Shaping a nanobody against thioredoxin domain-containing protein 17

A methionine on a helix near the C-terminus marks this site on thioredoxin domain-containing protein 17. Leucines and glutamates surround it, with a short strand and loops alongside. All structures and binding effects described here are computed, not measured.

Target: MASCEEVSVSGYAEFTSAVRRLQGREIFALFSGSKDAGGESWCPDCVAAEPVVRSALNTLPEGAVFIYCQVGDRAYWKNKDNEFRKQLQLTAVPTLLKYGSPQKLVEEECLKPELVSMLFSED

Starting nanobody: EVQLVESGGGVVQPGGSLRLSCVASRIDFSLAFFAWYRQTPGNQRDWLATITARSRQFYADSVKGRFTVSRDNAKNTVYLQMNSLRPEDTALYYCRDNGGNYWGQGTLVTVSS

Predicted structure:
């Protein structure tokens, strides 16, 4: 199996820079509440979703890129005017999506391996 | 903005059947994924089923074999066929587009003798 290219970013500016560098590639992104100094996300569902999503990365299309994006701390995320909510129309974390497509998985859906694999392979 | 209107709920005895409908508007229906959720008082919504734009179906273990999700793109409608209903299926049922943030008022299903 080919290994998946992964890019880790934190915050909206880094996310948009990564997407611009990767123009032309199929991009899949997991948006997660940021990890604190102890290394754990403030978002329990995000903690639970990350291993599920990572175990499905081998189902990505050849040449695709996976972006792991920490959206910010809890206060930033709760601000309804944050850049992720305004610009990407995100409503929840975790969110898993294909960039440029309207389809996304949110919250508990990101914990279902068959749904994650479906998103990675759905035409 | 997207609008989703659920209907078809009601009172039914254990072992009975109901078909729920969800009519969607202001959405590119043929390209969207839809999900059904349910909620009991004091609890979070539970995911039940998802149907993709290509009509692939996915189910939570608690309803697999008893519930069937389907869609009719000509009517912009998603269905949930519920068979072999049990008292624990009593809940408010919601449909949802593709991870969207809209939750309608739902349709109430009561399973009791």
């Amino acid at each position: 199996m080919a290994s998946c290219e992964e890019v880790s970013v934190s915050g909206y500016a880094e996310f948009t820079s990564a997407v611009r560098r990767l123009q032309g590639r199929e991009i899949f992104a997991l948006f997660s509440g940021s990890k604190d100094a102890g290394g754990e996300s403030w978002c329990p569902d995000c903690v639970a979703a990350e291993p599920v999503v990572r175990s499905a990365l081998n189902t990505l299309p050849e040449g695709a890129v996976f972006i792991y994006c920490q959206v910010g701390d809890r206060a930033y995320w709760k601000n309804k005017d944050n850049e992720f909510r305004k610009q990407l129309q995100l409503t929840a974390v975790p969110t898993l999506l294909k960039y440029g497509s309207p389809q996304k998985l949110v919250e508990e859906e990101c914990l279902k391996p068959e749904l994650v694999s479906m998103l990675f392979s759905e035409d | 903005e997207v609008q989703l209107v659920e209907s078809g709920g009601g009172v039914v005895q254990p072992g009975g059947s109901l078909r729920l409908s969800c009519v969607a508007s202001r959405i590119d229906f043929s390209l969207a994924f839809f999900a059904w959720y349910r909620q009991t008082p004091g609890n979070q919504r539970d995911w039940l089923a998802t149907i993709t734009a290509r009509s692939r179906q996915f189910y939570a273990d608690s309803v697999k074999g008893r519930f069937t999700v389907s869609r009719d793109n000509a009517k912009n409608t998603v269905y949930l066929q519920m068979n072999s209903l049990r008292p624990e299926d009593t809940a408010l049922y919601y449909c949802r587009d593709n991870g969207g943030n809209y939750w309608g008022q739902g349709t109430l299903v009561t399973v009791s003798s």

Numbering is sequential along each chain, without an antibody scheme. Each candidate mutates the reference, the best binder so far, which is initially the starting nanobody.

Together, F33T, Y59H and N98I leave the predicted hold on the target far looser. In the reference, F33 of CDR1 rests against target Q103, M118 and E122, N98 of CDR3 hydrogen-bonds to the target's K104 backbone, and Y59 is peripheral. The candidate has no reliable pose, so lost aromatic bulk and a lost bond are only possible causes.

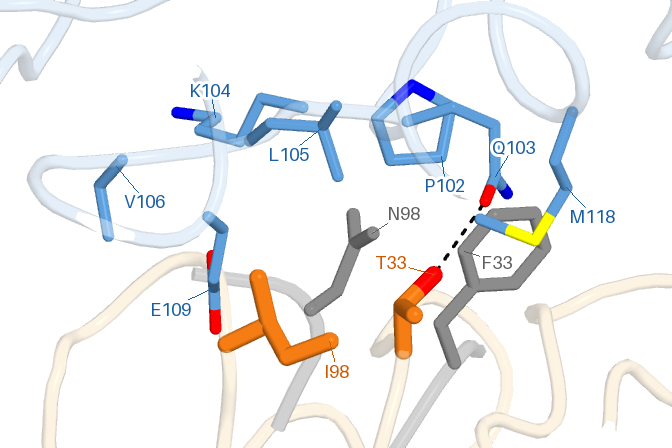
N98I and F33T near target Q103, K104 and M118, with old side chains gray, new ones orange and target residues blue. Dashes in these pictures mark polar contacts in a single prediction; the text follows the consensus of the predictions, so the two can differ.

Carrying R54H, R56V and F58M in CDR2, the binder is expected to attach far less firmly. Both arginines form salt bridges with target E122, while F58 covers target E114, L115 and M118. No dependable complex emerges, plausibly because the positive charges facing E122 are gone.

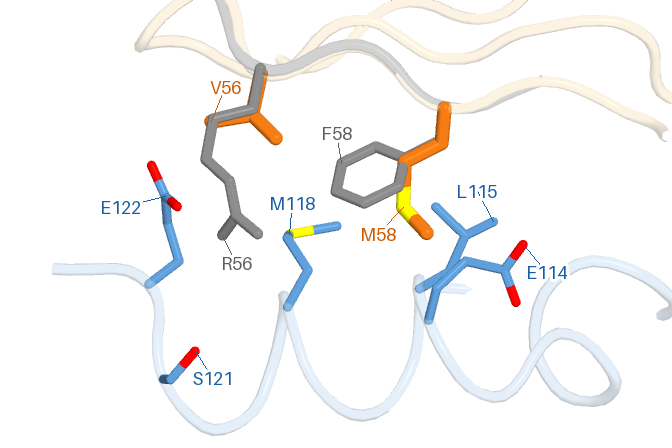
F58M and R56V laid onto the reference pose, near target L115, M118 and E122.

F58E, N98L and N101T yield a binder predicted to grip about as firmly as the reference, which stays. E58 retains only target M118, L98 trades the backbone bond for glancing contacts, and T101 still meets target T91. New helix contacts from binder W47, T50 and T52 may compensate.

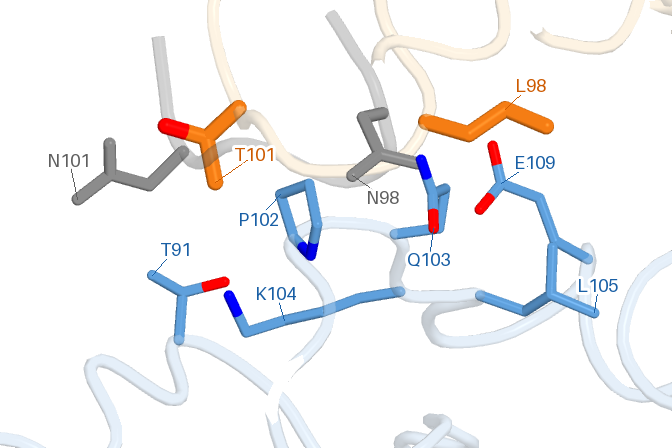
N98L and N101T near target T91, K104 and E109.

T52S, A53P and G99A make the modelled hold far tighter, and this candidate becomes the reference. S52 keeps target M118 and adds a hydrogen bond to E122, while P53 leans on that glutamate where alanine made no lasting contact. A99 reaches target P102. Binder F33 gains target L105 and L119, and R54 adds a backbone bond to E122, although L31 loses its bond to Q103. Proline and alanine may also stiffen the loops, but no mutation earns the credit alone.

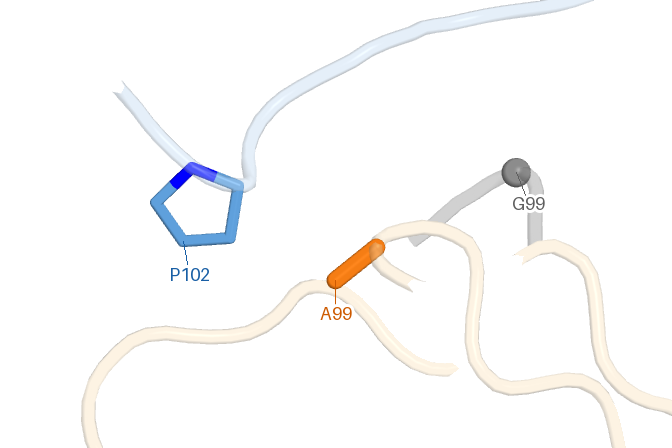
G99A beside target P102, with the old binder laid onto the new pose.

With A35S, Y59E and N98D, predicted attachment is far weaker and the pose uncertain. Binder A35 and Y59 only graze target E109 and E114, respectively, whereas N98 bonds to the K104 backbone and E109. Two acids introduced beside target glutamates suggest repulsion.

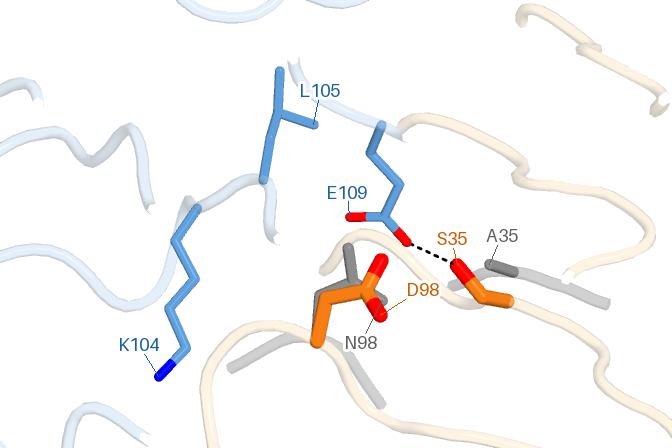
N98D and A35S near target K104, L105 and E109.

G100T gives a binder whose computed grip is about the same, and it is not kept. The CDR3 glycine has no persistent partner and threonine merely brushes target K104, so the position seems to lie at the margin.

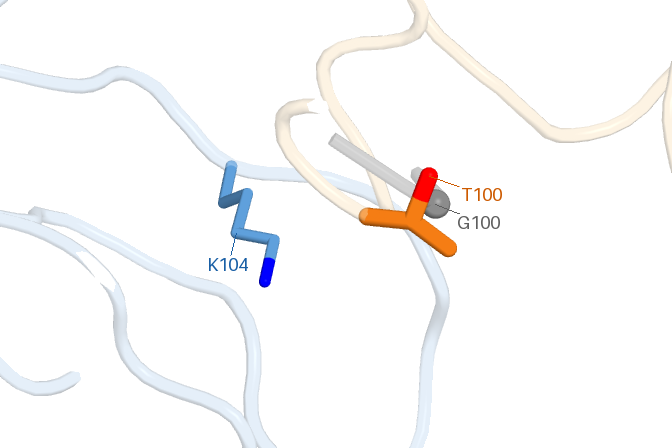
G100T beside target K104.

R56D leaves the predicted hold far looser, with no credible pose. The arginine lies along target M118, hydrogen-bonds to S121 and pairs with E122. Aspartate is shorter and shares the glutamate's charge, so this single mutation points to a need for reach, positive charge or both.

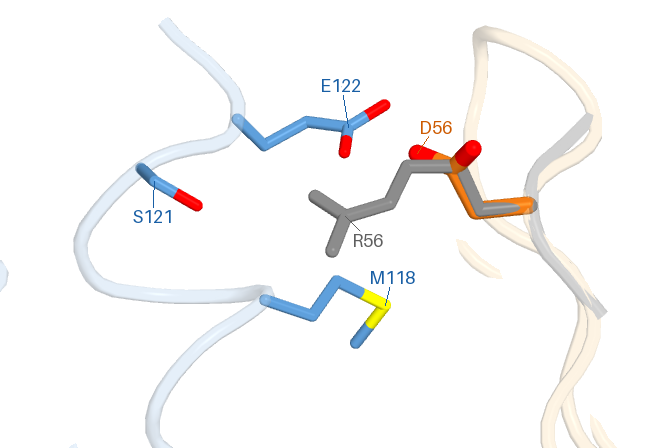
R56D laid onto the reference pose, near target M118, S121 and E122.

Bearing S52T, A99S and N101D, the binder is expected to attach much less firmly. S99 and D101 preserve the contacts with target P102 and T91, but T52 lacks the serine's bond to E122. Binder P53 also leaves E122, F33 shifts from target L105 and L119 toward it, and binder D46 approaches the like-charged target E108. Threonine's extra methyl may disturb the fit, though it is not tested alone.

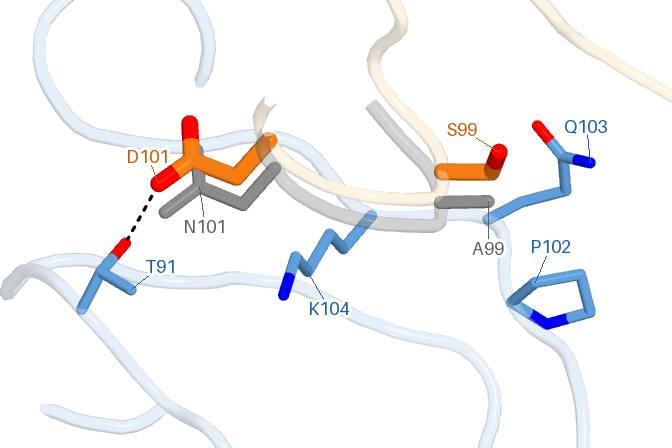
N101D and A99S near target T91, P102 and K104.

F58H, A99F and N101D produce a far weaker predicted grip. The reference residues touch the target's M118 helix, P102 and T91, respectively. A phenyl ring may be too large for the alanine's place, but without a trustworthy pose the cause stays open.

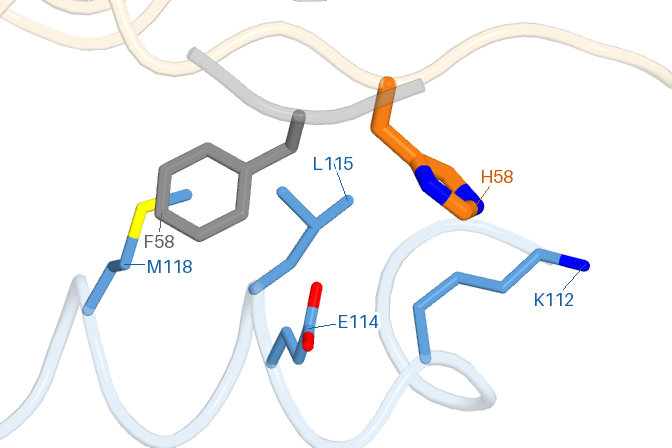
F58H near target E114, L115 and M118.

R96I greatly loosens the modelled hold and leaves the binder without a convincing placement. This CDR3 arginine only skims target V106 and E109, so direct contacts do not explain the loss. It may offset nearby negative charge or support the loop.

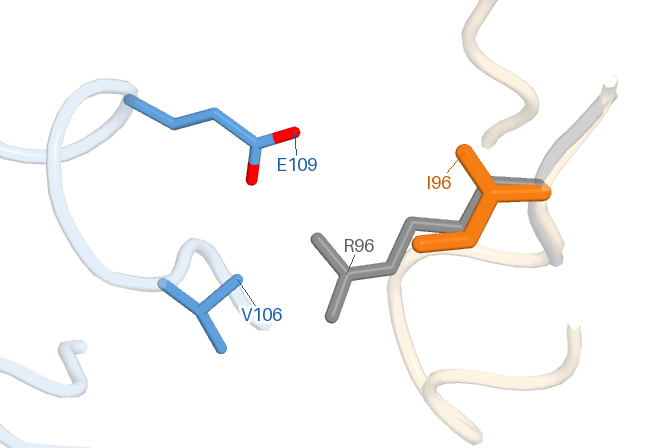
R96I laid onto the reference pose, near target V106 and E109.

Carrying S52G, F58L and N101S, the binder is predicted to attach less firmly. G52 loses the bond to target E122 and most contact with M118, and L58 also gives up M118, while S101 still bonds to target T91. Binder P53 leaves E122 and the R56 salt bridge breaks, losses that the restored bond from L31 to target Q103 apparently cannot offset.

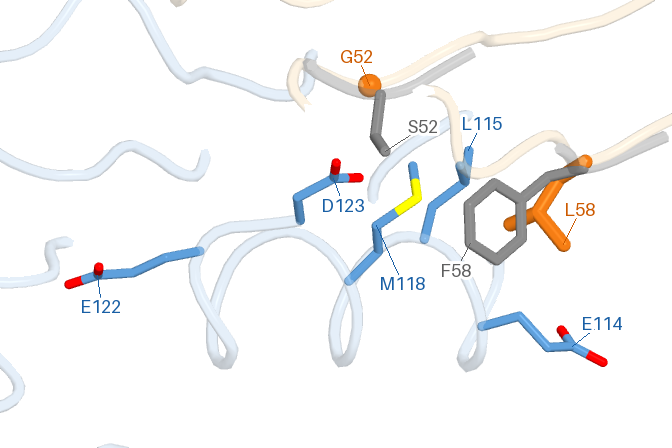
F58L and S52G near target L115, M118 and E122.

F58K yields a binder predicted to grip more firmly, and it becomes the reference. Lysine covers target E114, L115 and M118 as phenylalanine did. Its long aliphatic stem can supply nonpolar contact while its charge probably suits the acidic surroundings. Binder T50 also gains M118, and R56 bonds to the target's S121 backbone.

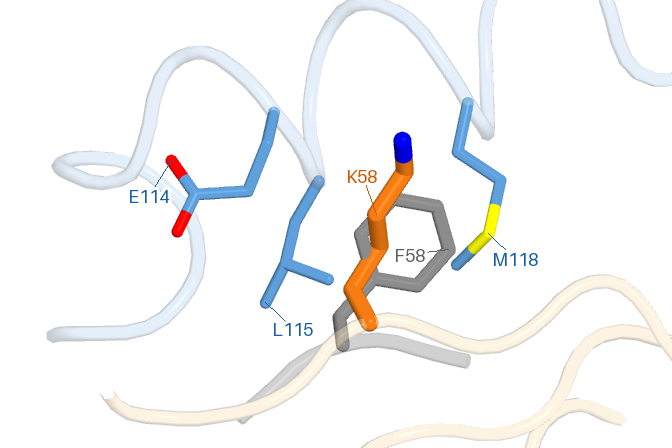
F58K beside target E114, L115 and M118.

L31S and F33I in CDR1 leave the expected hold far looser, with no well-defined complex. L31 sits against target P102, and F33 spans target Q103, L105, M118 and L119. The smaller replacements probably cannot cover this largely nonpolar surface.

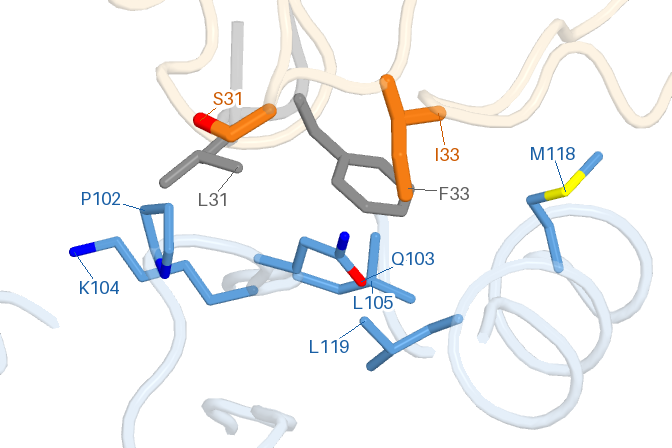
F33I and L31S near target P102, L105, M118 and L119.

With A32I, F33I and G100T, computed attachment is much weaker. I32 fits more closely against target P102 than alanine, and position 100 stays marginal. However, I33 keeps only target Q103 and M118, and binder N101 loses its bond to target T91. Since G100T was neutral earlier and F33I recurs here, the missing ring is the likeliest cause.

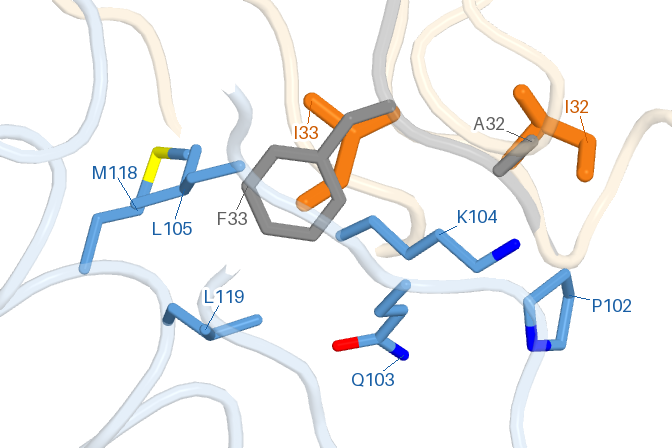
F33I and A32I near target P102, Q103, L105 and L119.

A32I with R54K gives a firmer predicted grip, and both are carried forward. I32 again settles against target P102. K54 keeps the charge and the backbone-mediated bonds with target E122 and D123, though it no longer rests against D123. Binder R96 gains a salt bridge to target E108, while F33 releases L105. The two mutations' shares cannot be separated.

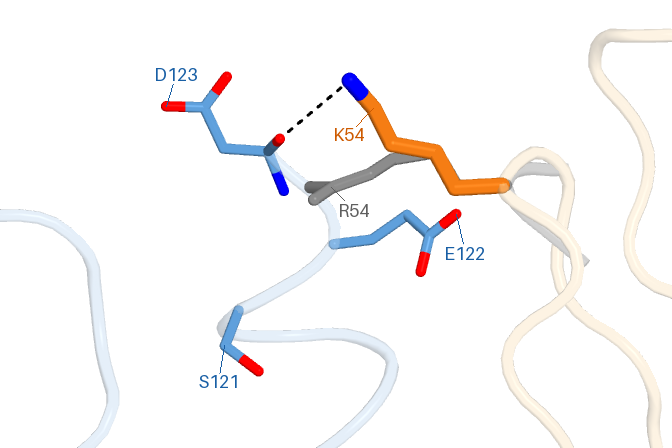
R54K beside target S121, E122 and D123.

R96D, G100R and N101L make the modelled hold far looser, and the pose is unresolved. In the reference, R96 pairs with target E107, E108 and E109, and N101 bonds to target T91. Aspartate would face three acids, and the arginine at marginal position 100 does not appear to compensate.

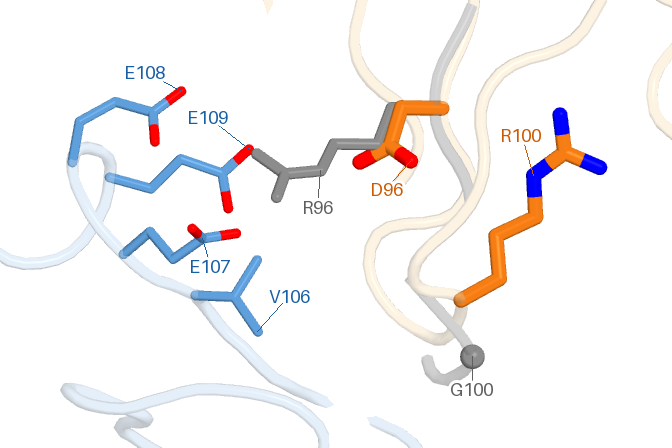
R96D and G100R laid onto the reference pose, near target E107, E108 and E109.

The best design carries A32I, T52S, A53P, R54K, F58K and G99A. Its interface is modelled with confidence, and it is predicted to bind far more firmly than the starting nanobody.

Final nanobody: EVQLVESGGGVVQPGGSLRLSCVASRIDFSLIFFAWYRQTPGNQRDWLATISPKSRQKYADSVKGRFTVSRDNAKNTVYLQMNSLRPEDTALYYCRDNAGNYWGQGTLVTVSS

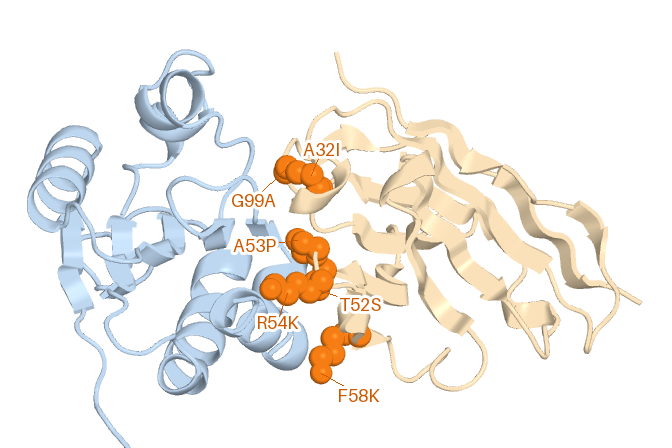
The final complex, with the target pale blue, the binder pale orange and side chains that differ from the start as orange spheres.

The predictions favor a binder that covers the target's nonpolar patch and meets its acidic rim with positive charge. Aromatic F33 suits target M118 and L119, while L31, I32 and small A99 gather around P102. Target E122 is best served by hydrogen-bonding S52, adjacent P53 and basic residues at binder positions 54 and 56. Lysine at 58 suits the E114 side of the helix, and arginine at 96 faces target E107 to E109. Polar N98 and N101 supply hydrogen bonds, although both are replaced in one candidate without net cost. The predictions argue against shrinking F33, removing the charge at 96, or placing an acid at 56, and more tentatively against replacing S52.